# A minibinder at a charged surface of a DinB family protein

A surface crowded with polar groups poses a difficult problem of recognition: each group that a binder covers gives up water and needs a suitable partner in return. The site on this DinB family protein from Chloroflexota combined helices bearing histidines, aspartates and a tryptophan with loops rich in acidic residues and arginines.

Target sequence: MSTLWTNLAHPLPGYTPSLAMALWQLEDSRRRTLRWLATVDPALVDWEPGGGEAVNTLGTLLYHIGAIEIDWVFSDILQTGFPADIDRIFDVDVRDESGRLSAIRGQSIDQHLHRLQVARHAVLDALRPMTETDYVRPRTMERYLVSPAWALHHLAQHEAEHRGEMMALISRAPKPPMD

The 94-residue minibinder began as: GGFFFRDGALFVYDRDDDAFEVSEEDAFPALFAIIRRYFRRSPGPRGRESATRVFRAFMRLRFGIEVSEEEARREAEESRDPEYARRFAERMLR

Each step made one or more replacements in the current lead, the best design up to that point. All structures and changes in binding came from computational prediction rather than laboratory measurement.

## The binder's first strand

The first step, F5->Q, increased predicted affinity relative to the starting design, and the variant became the current lead. Neither side chain at this position in strand 1 held a steady contact with the target, so the effect was presumably indirect. Elsewhere, binder D17 gained a hydrogen bond to target H64, binder R15 settled against target Y144 and binder R46 paired with target D93, while binder F4 left target S98.

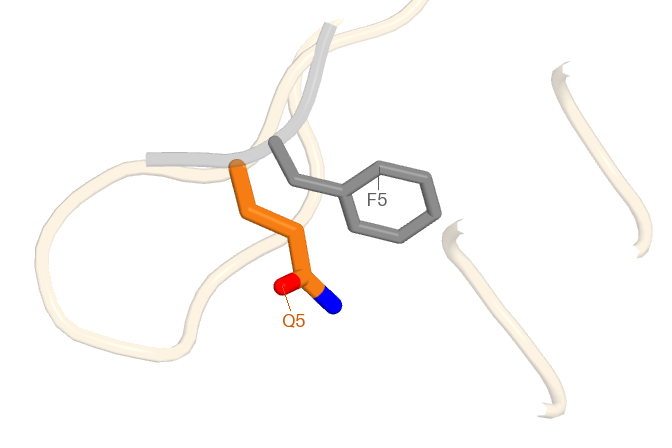
F5->Q, with the old side chain in gray and the new in orange; target residues, blue in these close-ups, are too distant to appear here. Only one of the repeated predictions is pictured each time, with dashes for its possible hydrogen bonds; the description keeps to bonds found in a majority of the models.

Relative to the current lead, G2->A made the modelled interaction stronger and was carried forward. Glycine had made no lasting contact, whereas the alanine rested against target R95. A methyl group may have supplied a small nonpolar surface for the arginine while also steadying the strand. The recently gained salt bridge between binder R46 and target D93 disappeared.

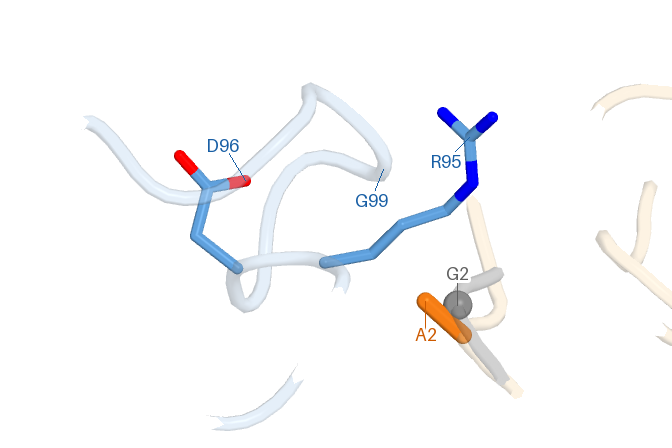
G2->A beside target R95, D96 and G99.

## The loop at the target's histidines

With D17->E, predicted binding fell sharply, and the replacement was dropped. In the loop after strand 2, binder D17 had formed hydrogen bonds to target H64, H158 and H162 and a salt bridge with target R95. Glutamate only grazed R95, and binder A2, R15 and D16 each lost a contact as well. Since the charge was unchanged, the likely cause was geometric: an extra methylene moved the carboxylate out of register with the histidines.

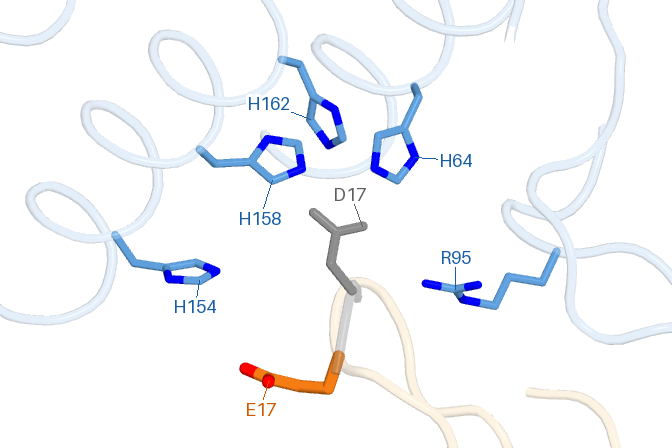
D17->E with target H64, R95, H154, H158 and H162.

The pair D16->E/D17->E was predicted to be very harmful to binding and was not kept. Binder E16 preserved the aspartate's packing on target I68 and its hydrogen bonds to target W72 and H154, and it added packing on H154 and H158. The backbone hydrogen bond to target R95 shifted to binder R15. E17 again missed the histidines, which could account for the loss, so the effect of E16 alone remained unknown.

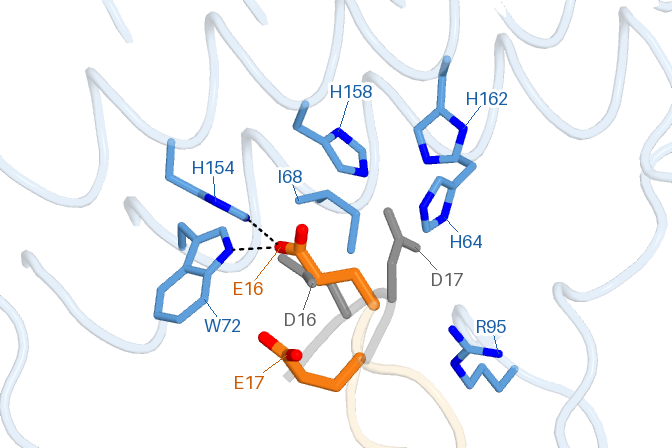
D16->E/D17->E among target H64, I68, W72, R95, H154, H158 and H162.

## Contacts around the target's E142–Y144 loop

The A33->T variant was expected to lose affinity and was set aside. In helix 1, binder A33 had lain against target E142 and R143, whereas threonine retained only R143. A β-branched side chain may have fitted this close approach less well, and threonine is also a poorer helix former than alanine.

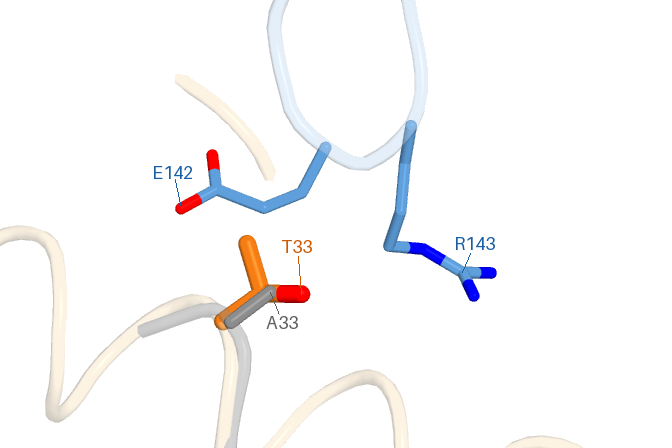
A33->T beside target E142 and R143.

In the model, the binder bearing R15->K/D17->T held the target far less well than the current lead, which stayed in place. Binder R15 had formed salt bridges with target D71 and D76, packed on W72 and Y144, and hydrogen-bonded to Y144. Lysine merely brushed the aromatic rings. Threonine at 17 lost both the histidine bonds and the salt bridge with target R95. The damage could not be apportioned, although disturbing D17 alone had already proved costly.

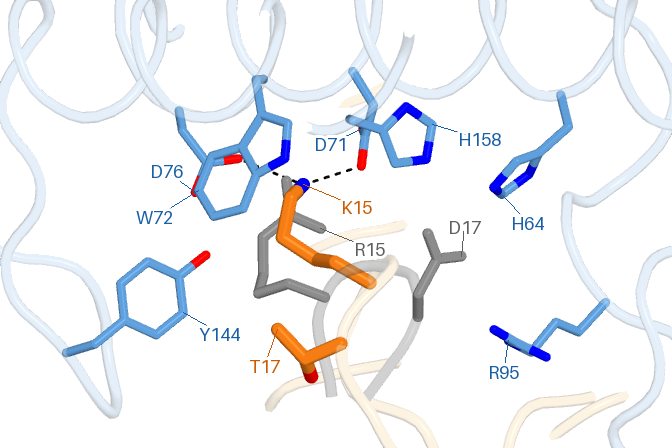
R15->K/D17->T with target H64, D71, W72, D76, R95, Y144 and H158.

For R15->Y, computed affinity roughly matched that of the current lead, and arginine was retained. Tyrosine gave up the salt bridges and made only glancing contact with target I68, D71 and Y144. The contacts did not explain this tolerance. Possibly the arginine's ion pairs did little more than repay the cost of removing water from the charges.

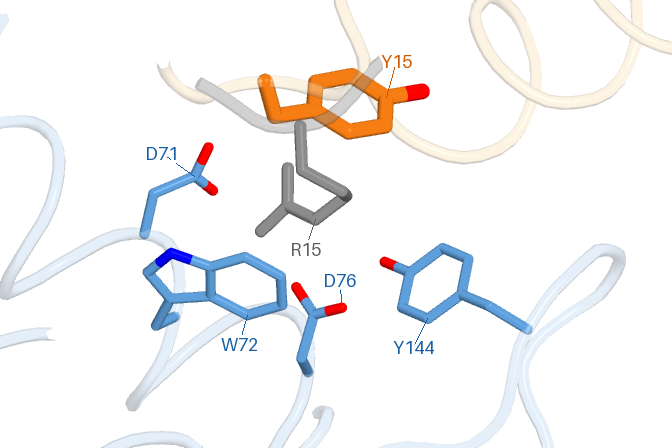
R15->Y near target D71, W72, D76 and Y144.

## The strand and loop as a unit

F3->N made the predicted interaction much weaker and was rejected. Binder F3, in strand 1, had scarcely reached target E97, and asparagine found no steady partner. More telling changes lay elsewhere: binder A2 left target R95, binder R15 left target Y144, and binder D17 lost its bond to target H64, although binder D16 gained packing on target H158. The phenylalanine may have supported the fold that presented these residues.

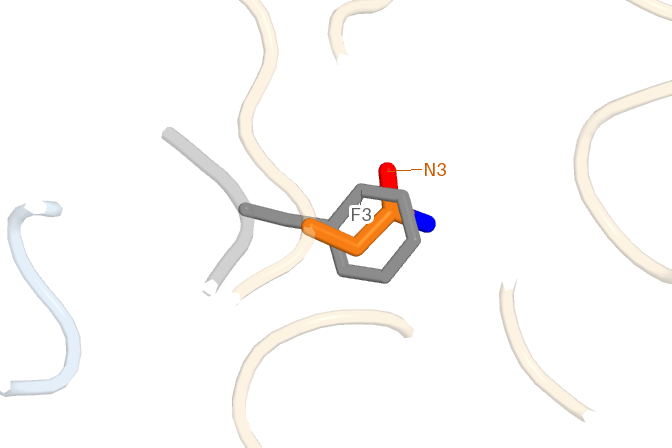
F3->N, with no target residue near enough to be drawn.

With R15->M/R53->E, modelled binding dropped steeply, and the pair was discarded. The variant could not be placed reliably on the target, so its contacts were unknown. Methionine removed the loop's positive charge near target D71 and D76, while glutamate put an acid in helix 2 where binder R53 had paired with target D93. Given the tolerance of uncharged tyrosine at 15, repulsion at 53 was a plausible but untested explanation.

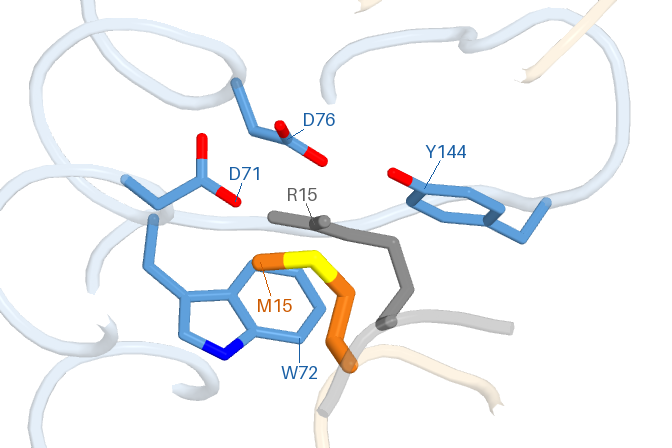
R15->M, with the variant laid onto the earlier design's pose, near target D71, W72, D76 and Y144.

## The helices and the target's acidic patches

A33->I/R41->F was predicted to be harmful to binding and was not adopted. Isoleucine kept the alanine's contacts with target E142 and R143. At the end of helix 1, phenylalanine exchanged the salt bridges of binder R41 with target D71 and D93 for packing on S75, Q79, G81 and M141, keeping the backbone hydrogen bond to F82. Binder S42 also lost its bond to target D87. The added packing may not have repaid the lost polar contacts, though either replacement could have been responsible.

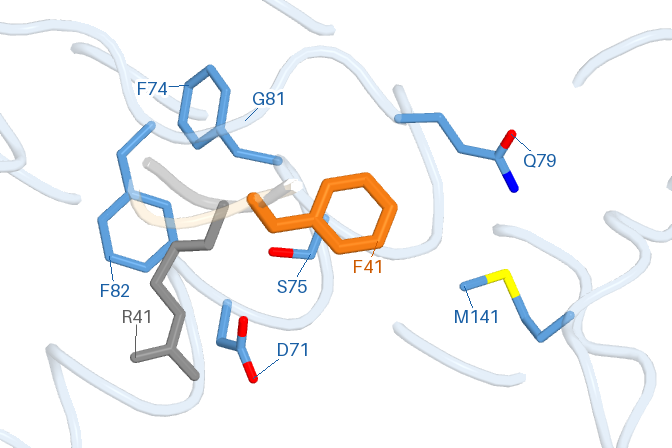
R41->F with target D71, F74, S75, Q79, G81, F82 and M141.

The R15->W variant was expected to give up affinity, leaving the current lead unchanged. Like tyrosine, tryptophan lost the salt bridges and only skimmed target I68, D71 and Y144. Here, however, binder D17 also came close to the like charge of target E161. The larger ring may have nudged the loop out of position, which would explain why the two aromatic residues fared differently.

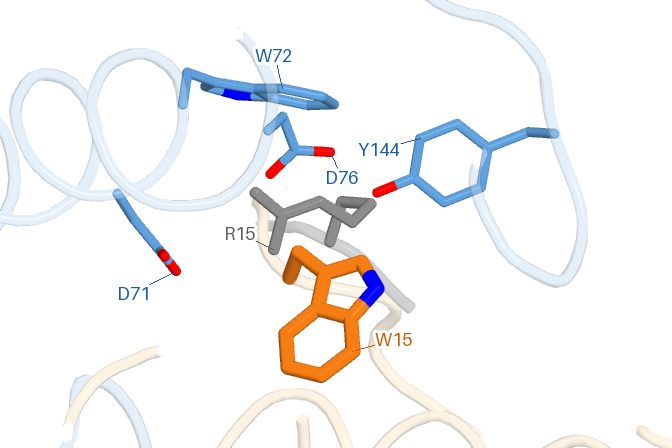
R15->W near target D71, W72, D76 and Y144.

The binder bearing R46->Y was predicted to hold the target less well than the current lead and was not pursued. In helix 2, binder R46 had formed a salt bridge with target D87 and packed on D91. Tyrosine spread over target D91, V92 and D93 and hydrogen-bonded to D93, as binder Y38 now did, while binder S50 lost its own bond there. On so acidic a loop, broader contact apparently could not replace a complementary charge.

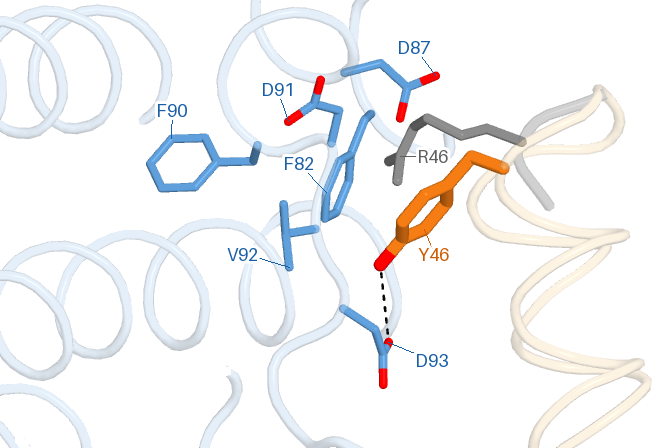
R46->Y with target F82, D87, F90, D91, V92 and D93.

## The rim around the target's arginines and acids

For D26->G/A30->R, predicted affinity decreased greatly, and neither replacement was kept. Both original residues, in helix 1, had only just reached target R143, and the variant yielded no dependable binding arrangement. Removing an acid and adding a base near that arginine could have caused repulsion, and glycine could have loosened the helix. These possibilities were not separated.

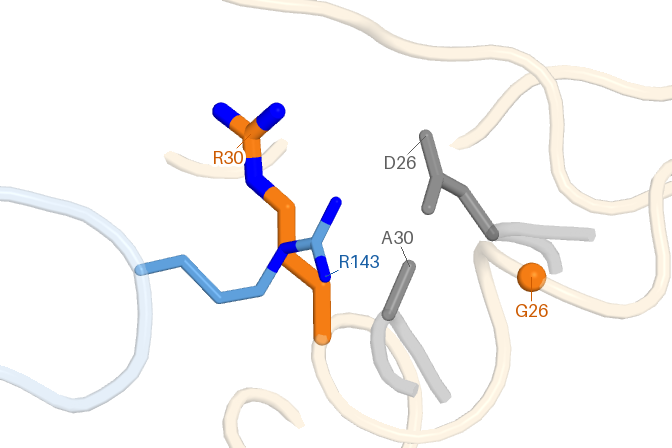
D26->G/A30->R, with the variant laid onto the earlier design's pose, near target R143.

Relative to the current lead, A2->L weakened the computed interaction, so alanine stayed. Leucine kept the contact with target R95 and extended to D96 and G99, while binder Y13 gained a hydrogen bond to the backbone of target G99. The contacts alone did not explain the decline, but this polar loop may have accommodated a methyl group more readily than a bulky hydrocarbon.

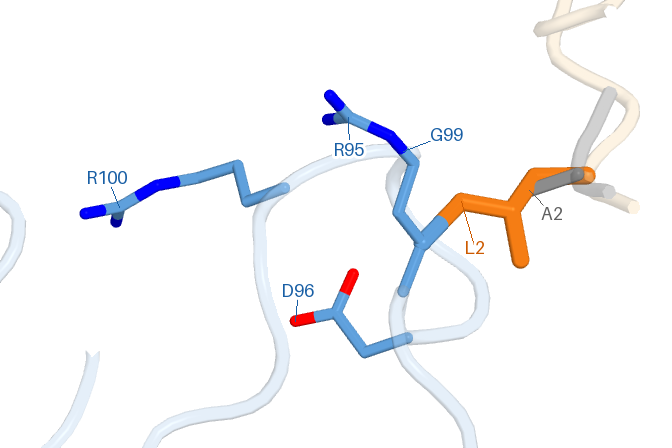
A2->L beside target R95, D96, G99 and R100.

With D14->E/R41->Q, predicted binding rose, and the variant became the current lead. In the loop, binder D14 had hardly touched target Y144, whereas the longer glutamate packed on target R143 and formed a salt bridge with it. Glutamine at 41 gave up the arginine's salt bridges but hydrogen-bonded to target D71 and preserved both the packing and the backbone bond with F82. Binder F4 gained packing on target G99, and binder R40 bonded to the backbone of target S75. A new ion pair with little lost polar contact could explain the gain, but neither replacement was tested alone.

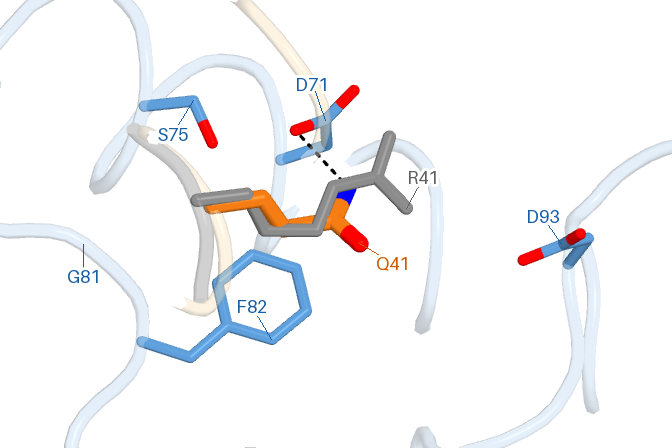
R41->Q with target D71, S75, G81, F82 and D93.

A57->F was essentially inconsequential for predicted binding and was not carried forward. In helix 2, binder A57 had made marginal contact with target E97. Phenylalanine lay against that glutamate, while binder F4 lost its packing on target G99. An aromatic ring probably had little to gain from a charged side chain.

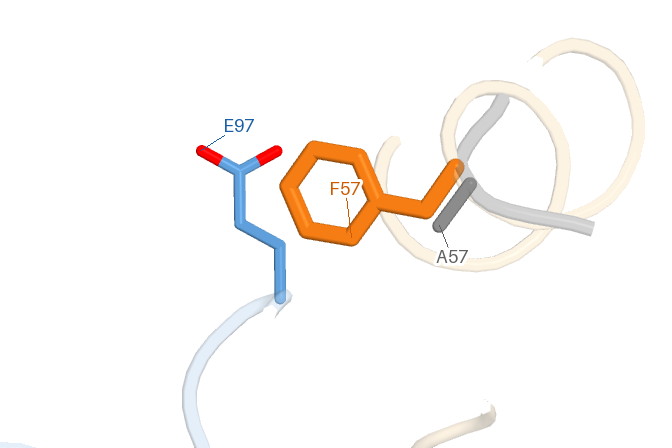
A57->F beside target E97.

## The assembled interface

The best design combined G2->A, F5->Q, D14->E and R41->Q. It was predicted to bind far better than the starting design, and its interface was modelled with confidence.

Final sequence: GAFFQRDGALFVYERDDDAFEVSEEDAFPALFAIIRRYFRQSPGPRGRESATRVFRAFMRLRFGIEVSEEEARREAEESRDPEYARRFAERMLR

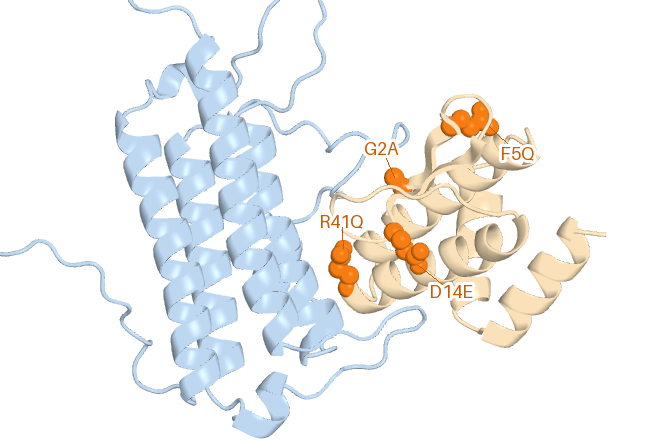
The whole final complex, with the target in pale blue, the binder in pale orange and the side chains that differ from the start as orange spheres.

The predictions favored a precisely placed acidic loop on the binder. Position 17 needed the short reach of aspartate to engage target H64, H158, H162 and R95, with binder D16 alongside at target W72 and H154. Binder position 15 accepted arginine or tyrosine, but tryptophan was disfavored. Glutamate at 14, reaching target R143, was favored in combination with glutamine at 41, which met target D71 and F82.

Along the binder's helices, R36, R37, R46, R53 and R60 faced target E142, D71, D87, D93 and E97, respectively, and the models supported keeping the positive charge at 46 in particular. They also preferred alanine at binder positions 2 and 33, phenylalanine at 3 and glutamine at 5, the latter two apparently for indirect reasons. The changes to avoid were lengthening D17, stripping the ring from F3, adding bulk at the small positions and trading polar partners for aromatic packing on the acidic loop. Like charges near target D93 or R143 also warranted caution, although that evidence came only from paired replacements.